The target is a bacterial CSD domain-containing protein.

Target sequence: MQNGTIKRLVMEKGFGFITPDDKSILPAGKEDLFFHNSGVVEGTIDALKEGQRVSFEVDNSDPVKGIKAVSVKGE

Starting antibody Fv, with heavy (HC) and light (LC) chains each numbered sequentially: VH: EVKLVESGGGLVQPGGSRKLSCAASGFTFDYGLMAWVRQAPGKGPEWVAFIILNGDVKYYADTVTGRFTISRENAKNTLYLEMSSLRSEDTAMYYCARVDYSVDTGTFTIYWGQGTSVTVSS VL: DVVMTQTPLSLPVSLGDQASISCRSSQSLLDRRGDNLLHWYLQKPGQSPKLLIYKASTRASGVPDRFSGSGSGTDFTLKISRVEAEDLGVYFCSQSYGILDTFGGGTKLEIK

Co-folded model of the target and the binder:
């Protein structure tokens, strides 16, 4: 389980970005971790706000396509 | 530099099929949106399909749902649009597009290809 | 889908004239952040559309200040204070509020 802060929400397309507390989980050259609304638990992306603290898990099940946050939940 | 080159267009009969390709370079196929946008003569652009992150999330316009399929092949840096059951109203210039989201500014930048023409006519 | 309605369809002008183009959406384009997700593009013959104005009123990089956008919610206007030859072409408004972007039918700006 990881923790971070919502940096940006792109409500119109159903995705957003998290700044993780532990930067070592990020791919080289990335500062933020992508997530899609389908990865939000206990609600939807509509309930999240920029600047909000969240918990999440890293999904890197497809190494060709890169990593993302899943199980994203407001704290 | 982002570069997008479409191919696979041409003349096709109603009810026919076509597969369009978009060869991409100048960016990594790992984040963001890619789309197919068409423009019929004298009409505004129409987003017909787009794909988010690794092919997990695909959206289609109502006008093409069930007939068109967007996909990508990361090893070849290529986006595809498979079109079936083509109708005369599908006649258009088809553009491949890369949609970059700037986290810092909160804006989209769209990089358009040159387009490939599809004509559906008897 | 969000329906975008542009008027006029054709706008003949003389060089140096002011031009005004209207765009109306079938629903409000104002998002939670207070941004109007309405954008303006110019398409010159043989080219893809190029962004002029985003979020109703912000000029894209490199766009001259003779272009201005205004409006909120459902009613939006693009103005060109002094039309130059390079401004000719077809103008489109678009919305990015919905999952799929939709465009207006276009306004052809042409010399009379």
């Amino acid at each position: 389980m990881q923790n971070g802060t919502i940096k940006r929400l792109v409500m119109e397309k159903g995705f957003g970005f998290i700044t993780p507390d532990d930067k070592s989980i990020l791919p080289a050259g990335k500062e933020d971790l992508f997530f899609h609304n389908s990865g939000v638990v206990e609600g939807t992306i509509d309930a999240l706000k920029e600047g909000q603290r969240v918990s999440f898990e890293v999904d890197n099940s497809d190494p060709v396509k890169g990593i993302k946050a899943v199980s994203v939940k407001g704290e | 530099e982002v570069k997008l080159v479409e191919s696979g267009g041409g003349l096709v009969q109603p009810g026919g099929s076509r597969k369009l390709s978009c060869a991409a370079s100048g960016f990594t196929f790992d984040y963001g949106l890619m789309a197919w946008v068409r423009q019929a003569p004298g009409k505004g652009p129409e987003w017909v399909a787009f794909i988010i992150l690794n092919g997990d999330v695909k959206y289609y316009a109502d006008t093409v749902t069930g007939r068109f399929t967007i996909s990508r092949e990361n090893a070849k840096n290529t986006l595809y649009l498979e079109m079936s059951s083509l109708r005369s109203e599908d006649t258009a210039m088809y553009y491949c597009a890369r949609v970059d989201y700037s986290v810092d500014t909160g804006t989209f930048t769209i990089y358009w290809g040159q387009g490939t023409s599809v004509t559906v006519s008897s | 889908d969000v329906v975008m309605t542009q008027t006029p369809l054709s706008l003949p002008v003389s060089l140096g004239d002011q031009a005004s183009i209207s765009c109306r959406s079938s629903q409000s384009l104002l998002d939670r952040r207070g941004d109007n997700l309405l954008h303006w593009y110019l398409q010159k013959p043989g080219q893809s559309p190029k962004l002029l104005i985003y979020k109703a009123s912000t000029r894209a990089s490199g766009v001259p200040d003779r272009f201005s956008g205004s409006g909120s919610g459902t009613d939006f206007t693009l103005k060109i204070s002094r039309v130059e030859a390079e401004d000719l072409g077809v103008y489109f408004c678009s919305q990015s509020y919905g999952i799929l972007d939709t465009f207006g039918g276009g306004t052809k700006l042409e010399i009379k």

All structures and outcomes here are computed, so every statement about binding is a prediction rather than a measurement.

## Mutant 1: LC position 100

What does LC Leu100Phe, in CDR-L3, do to the starting design?

Result: The predicted effect is strongly positive, and this mutant becomes the current lead. The starting design cannot be placed reliably on the target, and the new phenylalanine makes no consistent contact. Contacts do not explain the gain, though the ring may help indirectly by shaping the loop.

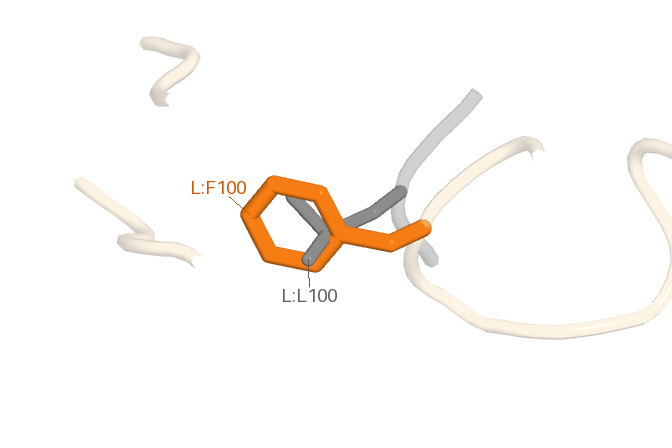
LC Leu100Phe, with no target residue near enough to draw; close-ups show old side chains in gray, new ones in orange and target residues in blue. Here and below, any dashes link polar atoms that lie close in one sampled model; a bond that most other predictions lack is treated as absent in the text.

## Mutant 2: HC position 102

How does HC Ser102Gln fare in CDR-H3?

Result: The predicted effect is neutral, so the current lead stays. Serine's backbone hydrogen-bonds to target Arg8, whereas glutamine only grazes that residue. This particular bond appears dispensable.

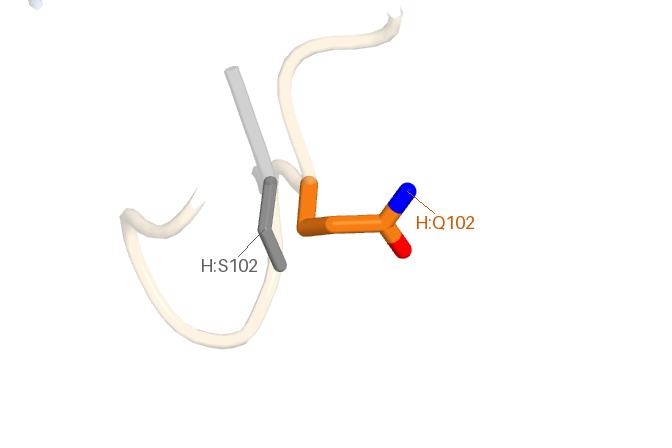
HC Ser102Gln, with no target residue near enough to draw.

## Mutant 3: HC position 54

What happens when HC Asn54Ile puts a hydrophobic side chain in CDR-H2?

Result: The predicted effect is positive, and the mutation is carried forward. Asparagine lies against target Phe17 and Phe34; isoleucine meets Phe34 and Lys68, and probably suits that aromatic ring better than a polar amide does.

Nearby, HC Tyr31 gains contact with target Lys30 and Phe34 and hydrogen-bonds to the Asp32 backbone. These gains may outweigh the loss of HC Asp56's contact with target Val64 and HC Ser102's bond to target Arg8.

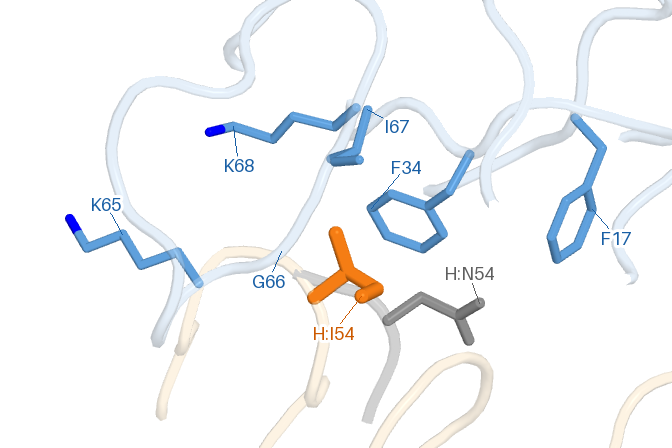
HC Asn54Ile among target Phe17, Phe34, Gly66 and Lys68.

## Mutant 4: HC position 55

What follows from HC Gly55Tyr, the next position in CDR-H2?

Result: The predicted effect is strongly negative. Glycine forms a backbone-to-backbone hydrogen bond with target Lys65, while the tyrosine mutant has no reliable binding pose. Such a close approach may leave little room for a side chain, or require a backbone shape that favors glycine.

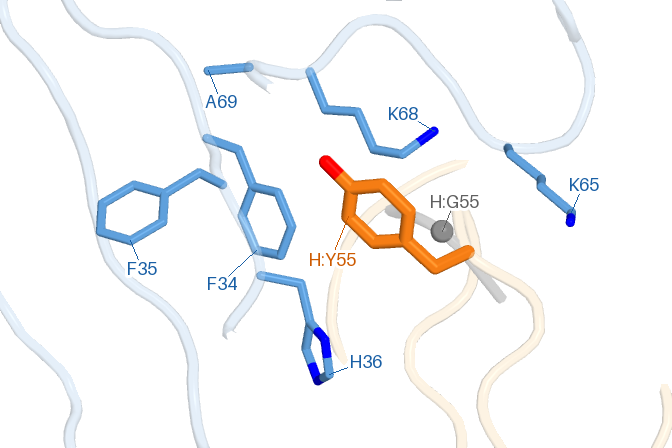
HC Gly55Tyr laid onto the earlier design's pose, near target Phe34, His36, Lys65 and Lys68.

## Mutant 5: HC position 31

How does HC Tyr31Phe, which removes a hydroxyl from CDR-H1, compare with the current lead?

Result: It has a large negative predicted effect. Tyrosine rests against target Phe17, Lys30 and Phe34 and hydrogen-bonds to the Asp32 backbone. Phenylalanine only brushes Lys30, and the salt bridge from HC Asp30 to that lysine disappears. The hydroxyl probably anchors the ring in place.

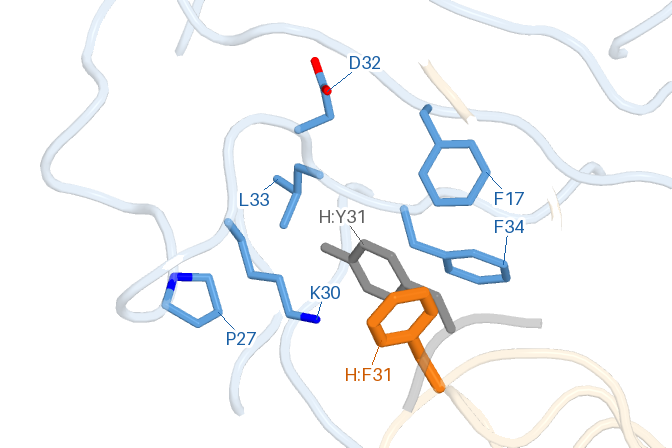
HC Tyr31Phe near target Phe17, Lys30, Asp32 and Phe34.

## Mutant 6: HC position 54

What does the larger side chain of HC Ile54Trp do?

Result: The predicted effect is negative, and isoleucine stays. Tryptophan keeps contact with target Phe34 and reaches Phe15 and Phe17, but leaves Lys68. Meanwhile, HC Tyr31 loses target Phe17, Phe34 and its bond to the Asp32 backbone. The bulky ring seems to claim the aromatic patch at its neighbor's expense.

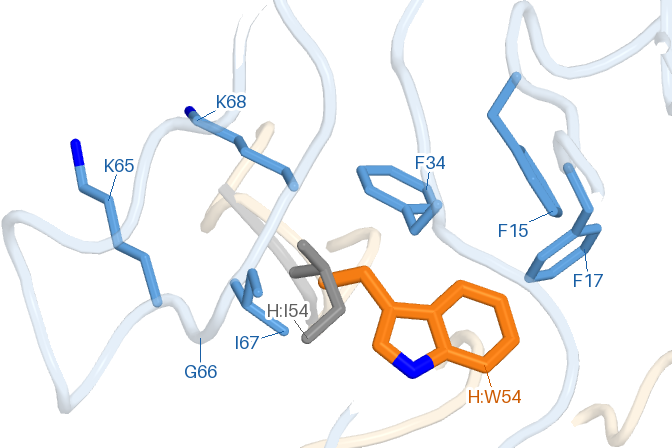
HC Ile54Trp beside target Phe15, Phe17, Phe34 and Lys68.

## Mutant 7: LC position 33

What comes of trading charge for an aromatic ring with LC Arg33Phe in CDR-L1?

Result: The mutant fares far worse, a sharply negative predicted effect. Arginine forms salt bridges with target Glu12 and Glu50, hydrogen-bonds to the Leu9 backbone and touches Met11. Phenylalanine offers only nonpolar contact with Leu9 and Met11, which apparently cannot replace charge pairing at this acidic site.

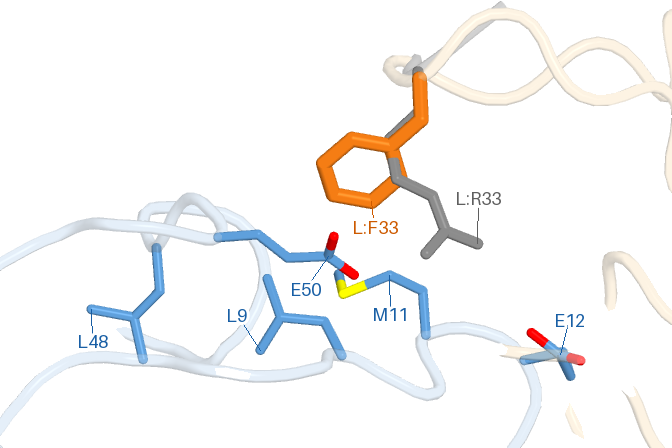
LC Arg33Phe near target Leu9, Met11, Glu12 and Glu50.

## Mutant 8: HC position 104

What does HC Asp104Gln change in CDR-H3?

Result: The predicted effect is negligible, and the mutation is not kept. Aspartate sits near the like-charged target Asp32, and glutamine removes that potential repulsion while retaining the backbone hydrogen bond to target Arg8. The repulsion seems to cost little.

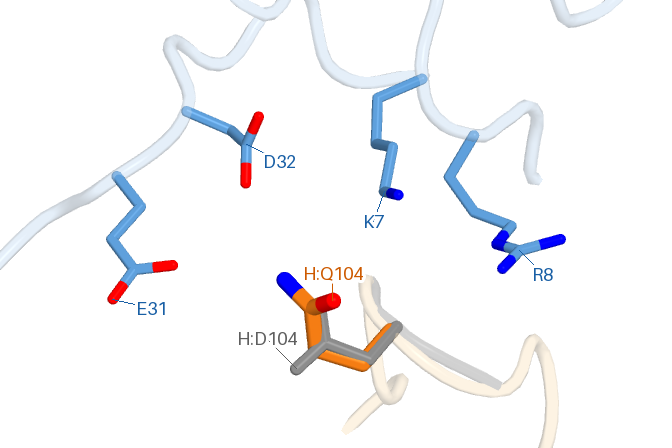
HC Asp104Gln near target Lys7, Arg8, Glu31 and Asp32.

## Mutant 9: LC position 97

How does the design respond to LC Tyr97Ile in CDR-L3?

Result: The predicted effect is about neutral, leaving the current lead in place. Tyrosine only skims target Glu12, and isoleucine has no lasting target contact. Neither that touch nor the aromatic ring appears essential.

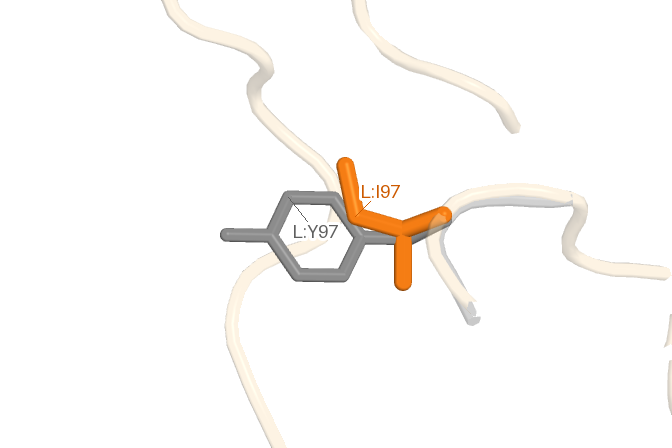
LC Tyr97Ile, with no target residue near enough to draw.

## Mutant 10: HC position 104

What about HC Asp104Asn, which removes the charge but keeps the shape?

Result: There is no appreciable predicted effect, so aspartate remains. As with glutamine, the backbone bond to target Arg8 survives, and relieving the like-charge pairing with target Asp32 brings no clear benefit.

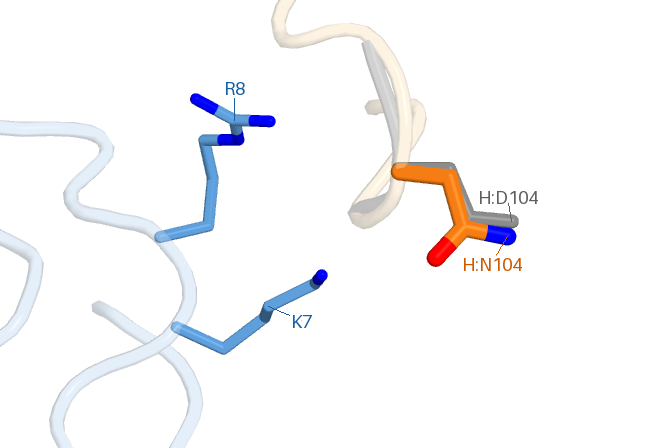
HC Asp104Asn beside target Lys7 and Arg8.

## Mutant 11: HC position 50

What happens when HC Phe50Ser shrinks a CDR-H2 side chain?

Result: The predicted effect is heavily negative. Phenylalanine presses against target Lys13, while serine makes no stable contact, and framework HC Trp47 loses that lysine too. LC Gly98 gains a backbone bond to target Lys13, but LC Arg33 now sits near the like-charged target Arg8. The aromatic rings probably cradle the lysine's long carbon chain in a way serine cannot.

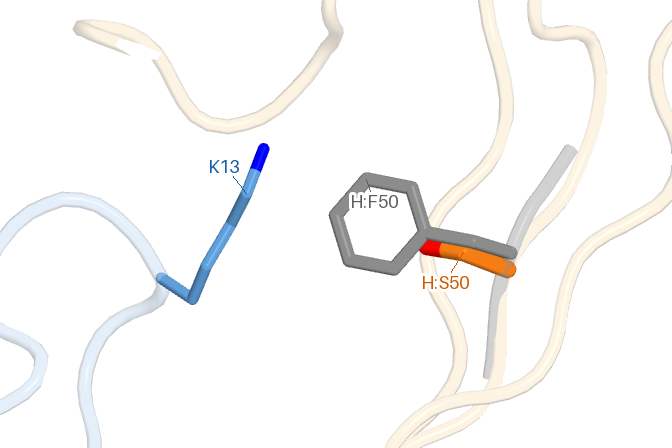
HC Phe50Ser beside target Lys13.

## Mutant 12: HC position 103

How does the polar substitution HC Val103Ser play out in CDR-H3?

Result: The predicted effect is negative. Valine nestles against target Lys7, Phe17 and Asp32, with its backbone bonded to Arg8. Serine keeps the Lys7, Phe17 and Arg8 interactions and hydrogen-bonds to Asp32, while HC Asp104 gains a salt bridge to target Lys7. Valine's nonpolar bulk may be worth more than these polar additions, which must compete with water.

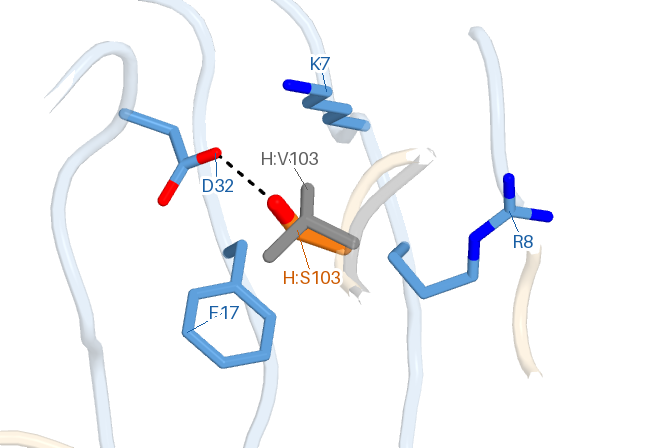
HC Val103Ser among target Lys7, Arg8, Phe17 and Asp32.

## Mutant 13: HC position 29

What does adding a hydroxyl to CDR-H1 with HC Phe29Tyr do?

Result: With a positive predicted effect, this mutant becomes the current lead. Phenylalanine has no persistent target contact, and tyrosine only lightly touches target Lys30. However, HC Ile54 gains contact with target Gly66, and framework HC Asn74 with target Val64. The benefit may come from a subtle reseating of the heavy chain.

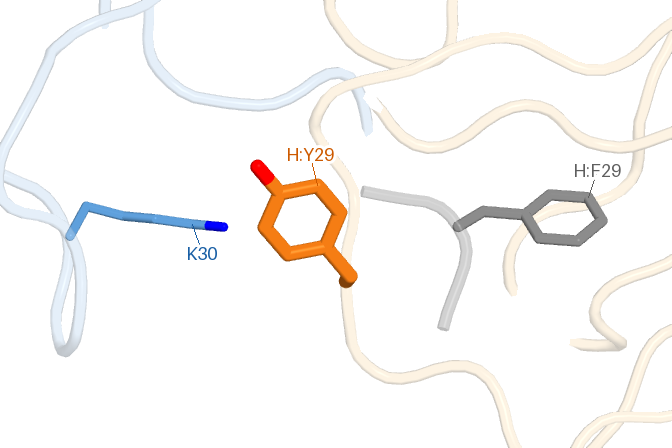
HC Phe29Tyr near target Lys30, with the old binder laid onto the new pose.

## Mutant 14: HC position 55

How does HC Gly55Glu fare, placing an acid in CDR-H2?

Result: The predicted effect is strongly negative. Glutamate contacts target Phe34 and His36 and forms a salt bridge with Lys68, but glycine's backbone bond to Lys65 is gone. HC Leu33, Trp47 and Phe50 all lose target Lys13, despite new contacts from HC Tyr101 and LC Gly98. Together with the tyrosine mutant, this suggests that a sizable side chain here disturbs the wider fit.

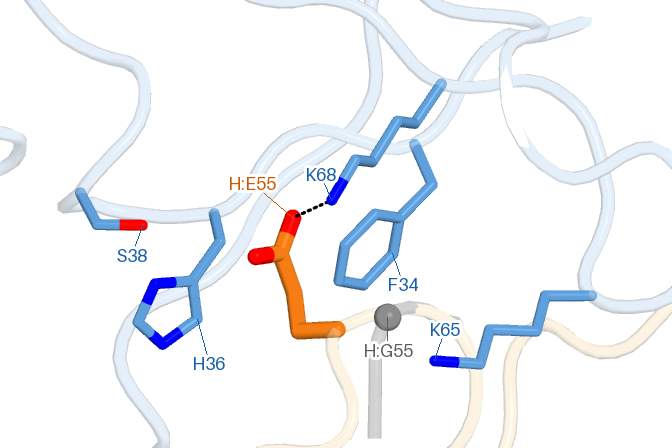
HC Gly55Glu near target Phe34, His36, Lys65 and Lys68.

## Mutant 15: LC position 97

What is the outcome of LC Tyr97Thr in CDR-L3?

Result: A large negative effect is predicted. Both residues only graze target Glu12, so the direct contact does not explain it. Elsewhere, HC Leu33, Trp47 and Phe50 lose target Lys13, while HC Tyr101 gains target Phe17 and HC Phe108 gains target Val10 and Phe15. Since isoleucine is tolerated, this position may need hydrophobic bulk to support the surrounding loops.

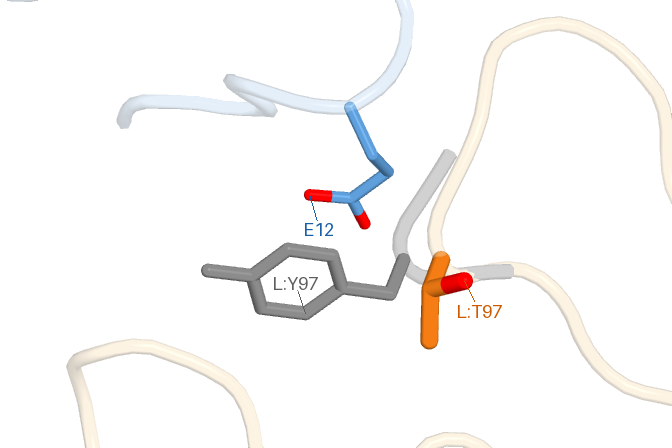
LC Tyr97Thr beside target Glu12.

## Mutant 16: LC position 37

What does the conservative LC Leu37Ile do in CDR-L1?

Result: The predicted effect is essentially nil, and leucine is retained. Leucine leans on target Glu12, whereas isoleucine makes only glancing contact. The exact fit here seems to matter little.

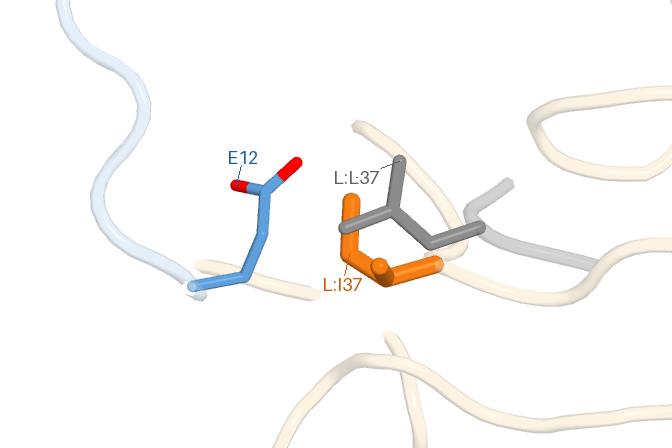
LC Leu37Ile beside target Glu12.

## Mutant 17: HC position 32

What happens when HC Gly32Asn adds a side chain to CDR-H1?

Result: The predicted effect is strongly negative. Neither residue contacts the target consistently, yet HC Phe50 loses target Lys13, and LC Arg33 loses its salt bridge to target Glu12 and approaches the like-charged Arg8. HC Tyr101 and Phe108 gain contacts with target Phe17 and Val10, respectively. Glycine may permit a loop shape that keeps the whole interface aligned.

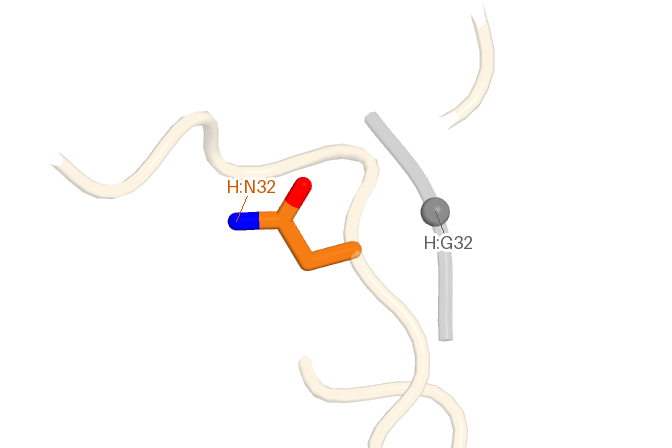
HC Gly32Asn, with no target residue near enough to draw.

## Mutant 18: HC position 104

How does the smaller side chain of HC Asp104Ser compare?

Result: The predicted effect is negative, so the current lead stands. The backbone bond to target Arg8 persists, but HC Val103 loses target Lys7, HC Tyr101 shifts from target Phe15 to Phe17, and HC Phe108 gains target Val10. Because asparagine and glutamine are tolerated, lost charge is an unlikely cause; serine may be too small to maintain the loop's arrangement.

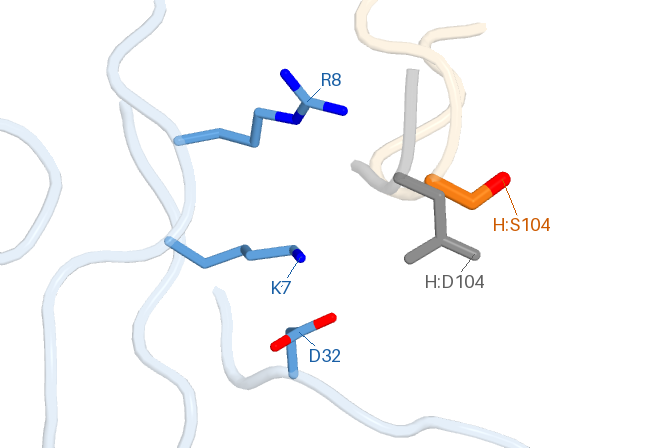
HC Asp104Ser near target Lys7, Arg8 and Asp32.

## What the target wants

The best design is mutant 13, combining LC Leu100Phe + HC Asn54Ile + HC Phe29Tyr. Its predicted binding is far better than the starting design's, and its interface is modelled with confidence.

Final sequence: VH: EVKLVESGGGLVQPGGSRKLSCAASGFTYDYGLMAWVRQAPGKGPEWVAFIILIGDVKYYADTVTGRFTISRENAKNTLYLEMSSLRSEDTAMYYCARVDYSVDTGTFTIYWGQGTSVTVSS VL: DVVMTQTPLSLPVSLGDQASISCRSSQSLLDRRGDNLLHWYLQKPGQSPKLLIYKASTRASGVPDRFSGSGSGTDFTLKISRVEAEDLGVYFCSQSYGIFDTFGGGTKLEIK

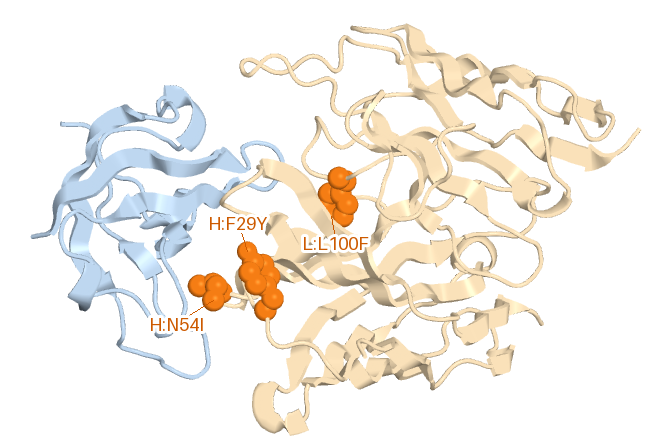
The whole final complex, with the target in pale blue, the binder in pale orange and the side chains that differ from the start as orange spheres.

The predictions favor nonpolar cover for the target's aromatic patch of Phe15, Phe17 and Phe34, supplied by HC Tyr31, Ile52, Ile54, Tyr101 and Val103. They favor moderate hydrophobic side chains at HC 54 and 103, and tyrosine with its hydroxyl at HC 31.

They also favor pairing the target's charges. Target Lys13 is held by HC Leu33, Trp47 and Phe50 and LC Ile99, with a salt bridge from LC Asp101. LC Arg33 pairs with target Glu12 and Glu50, and HC Asp30 with target Lys30. Backbone bonds link HC Gly55 to target Lys65, and HC Val103 and Asp104 to target Arg8.

Among residues with little or no direct contact, the predictions prefer phenylalanine at LC 100, tyrosine at HC 29, glycine at HC 32, and tyrosine or isoleucine at LC 97. They disfavor replacing glycine at HC 55, crowding HC 54 with tryptophan, removing the charge at LC 33, and putting small polar residues at HC 50, 103 or 104 or LC 97. New contacts tend not to pay in these models when they displace the ones that hold the interface together.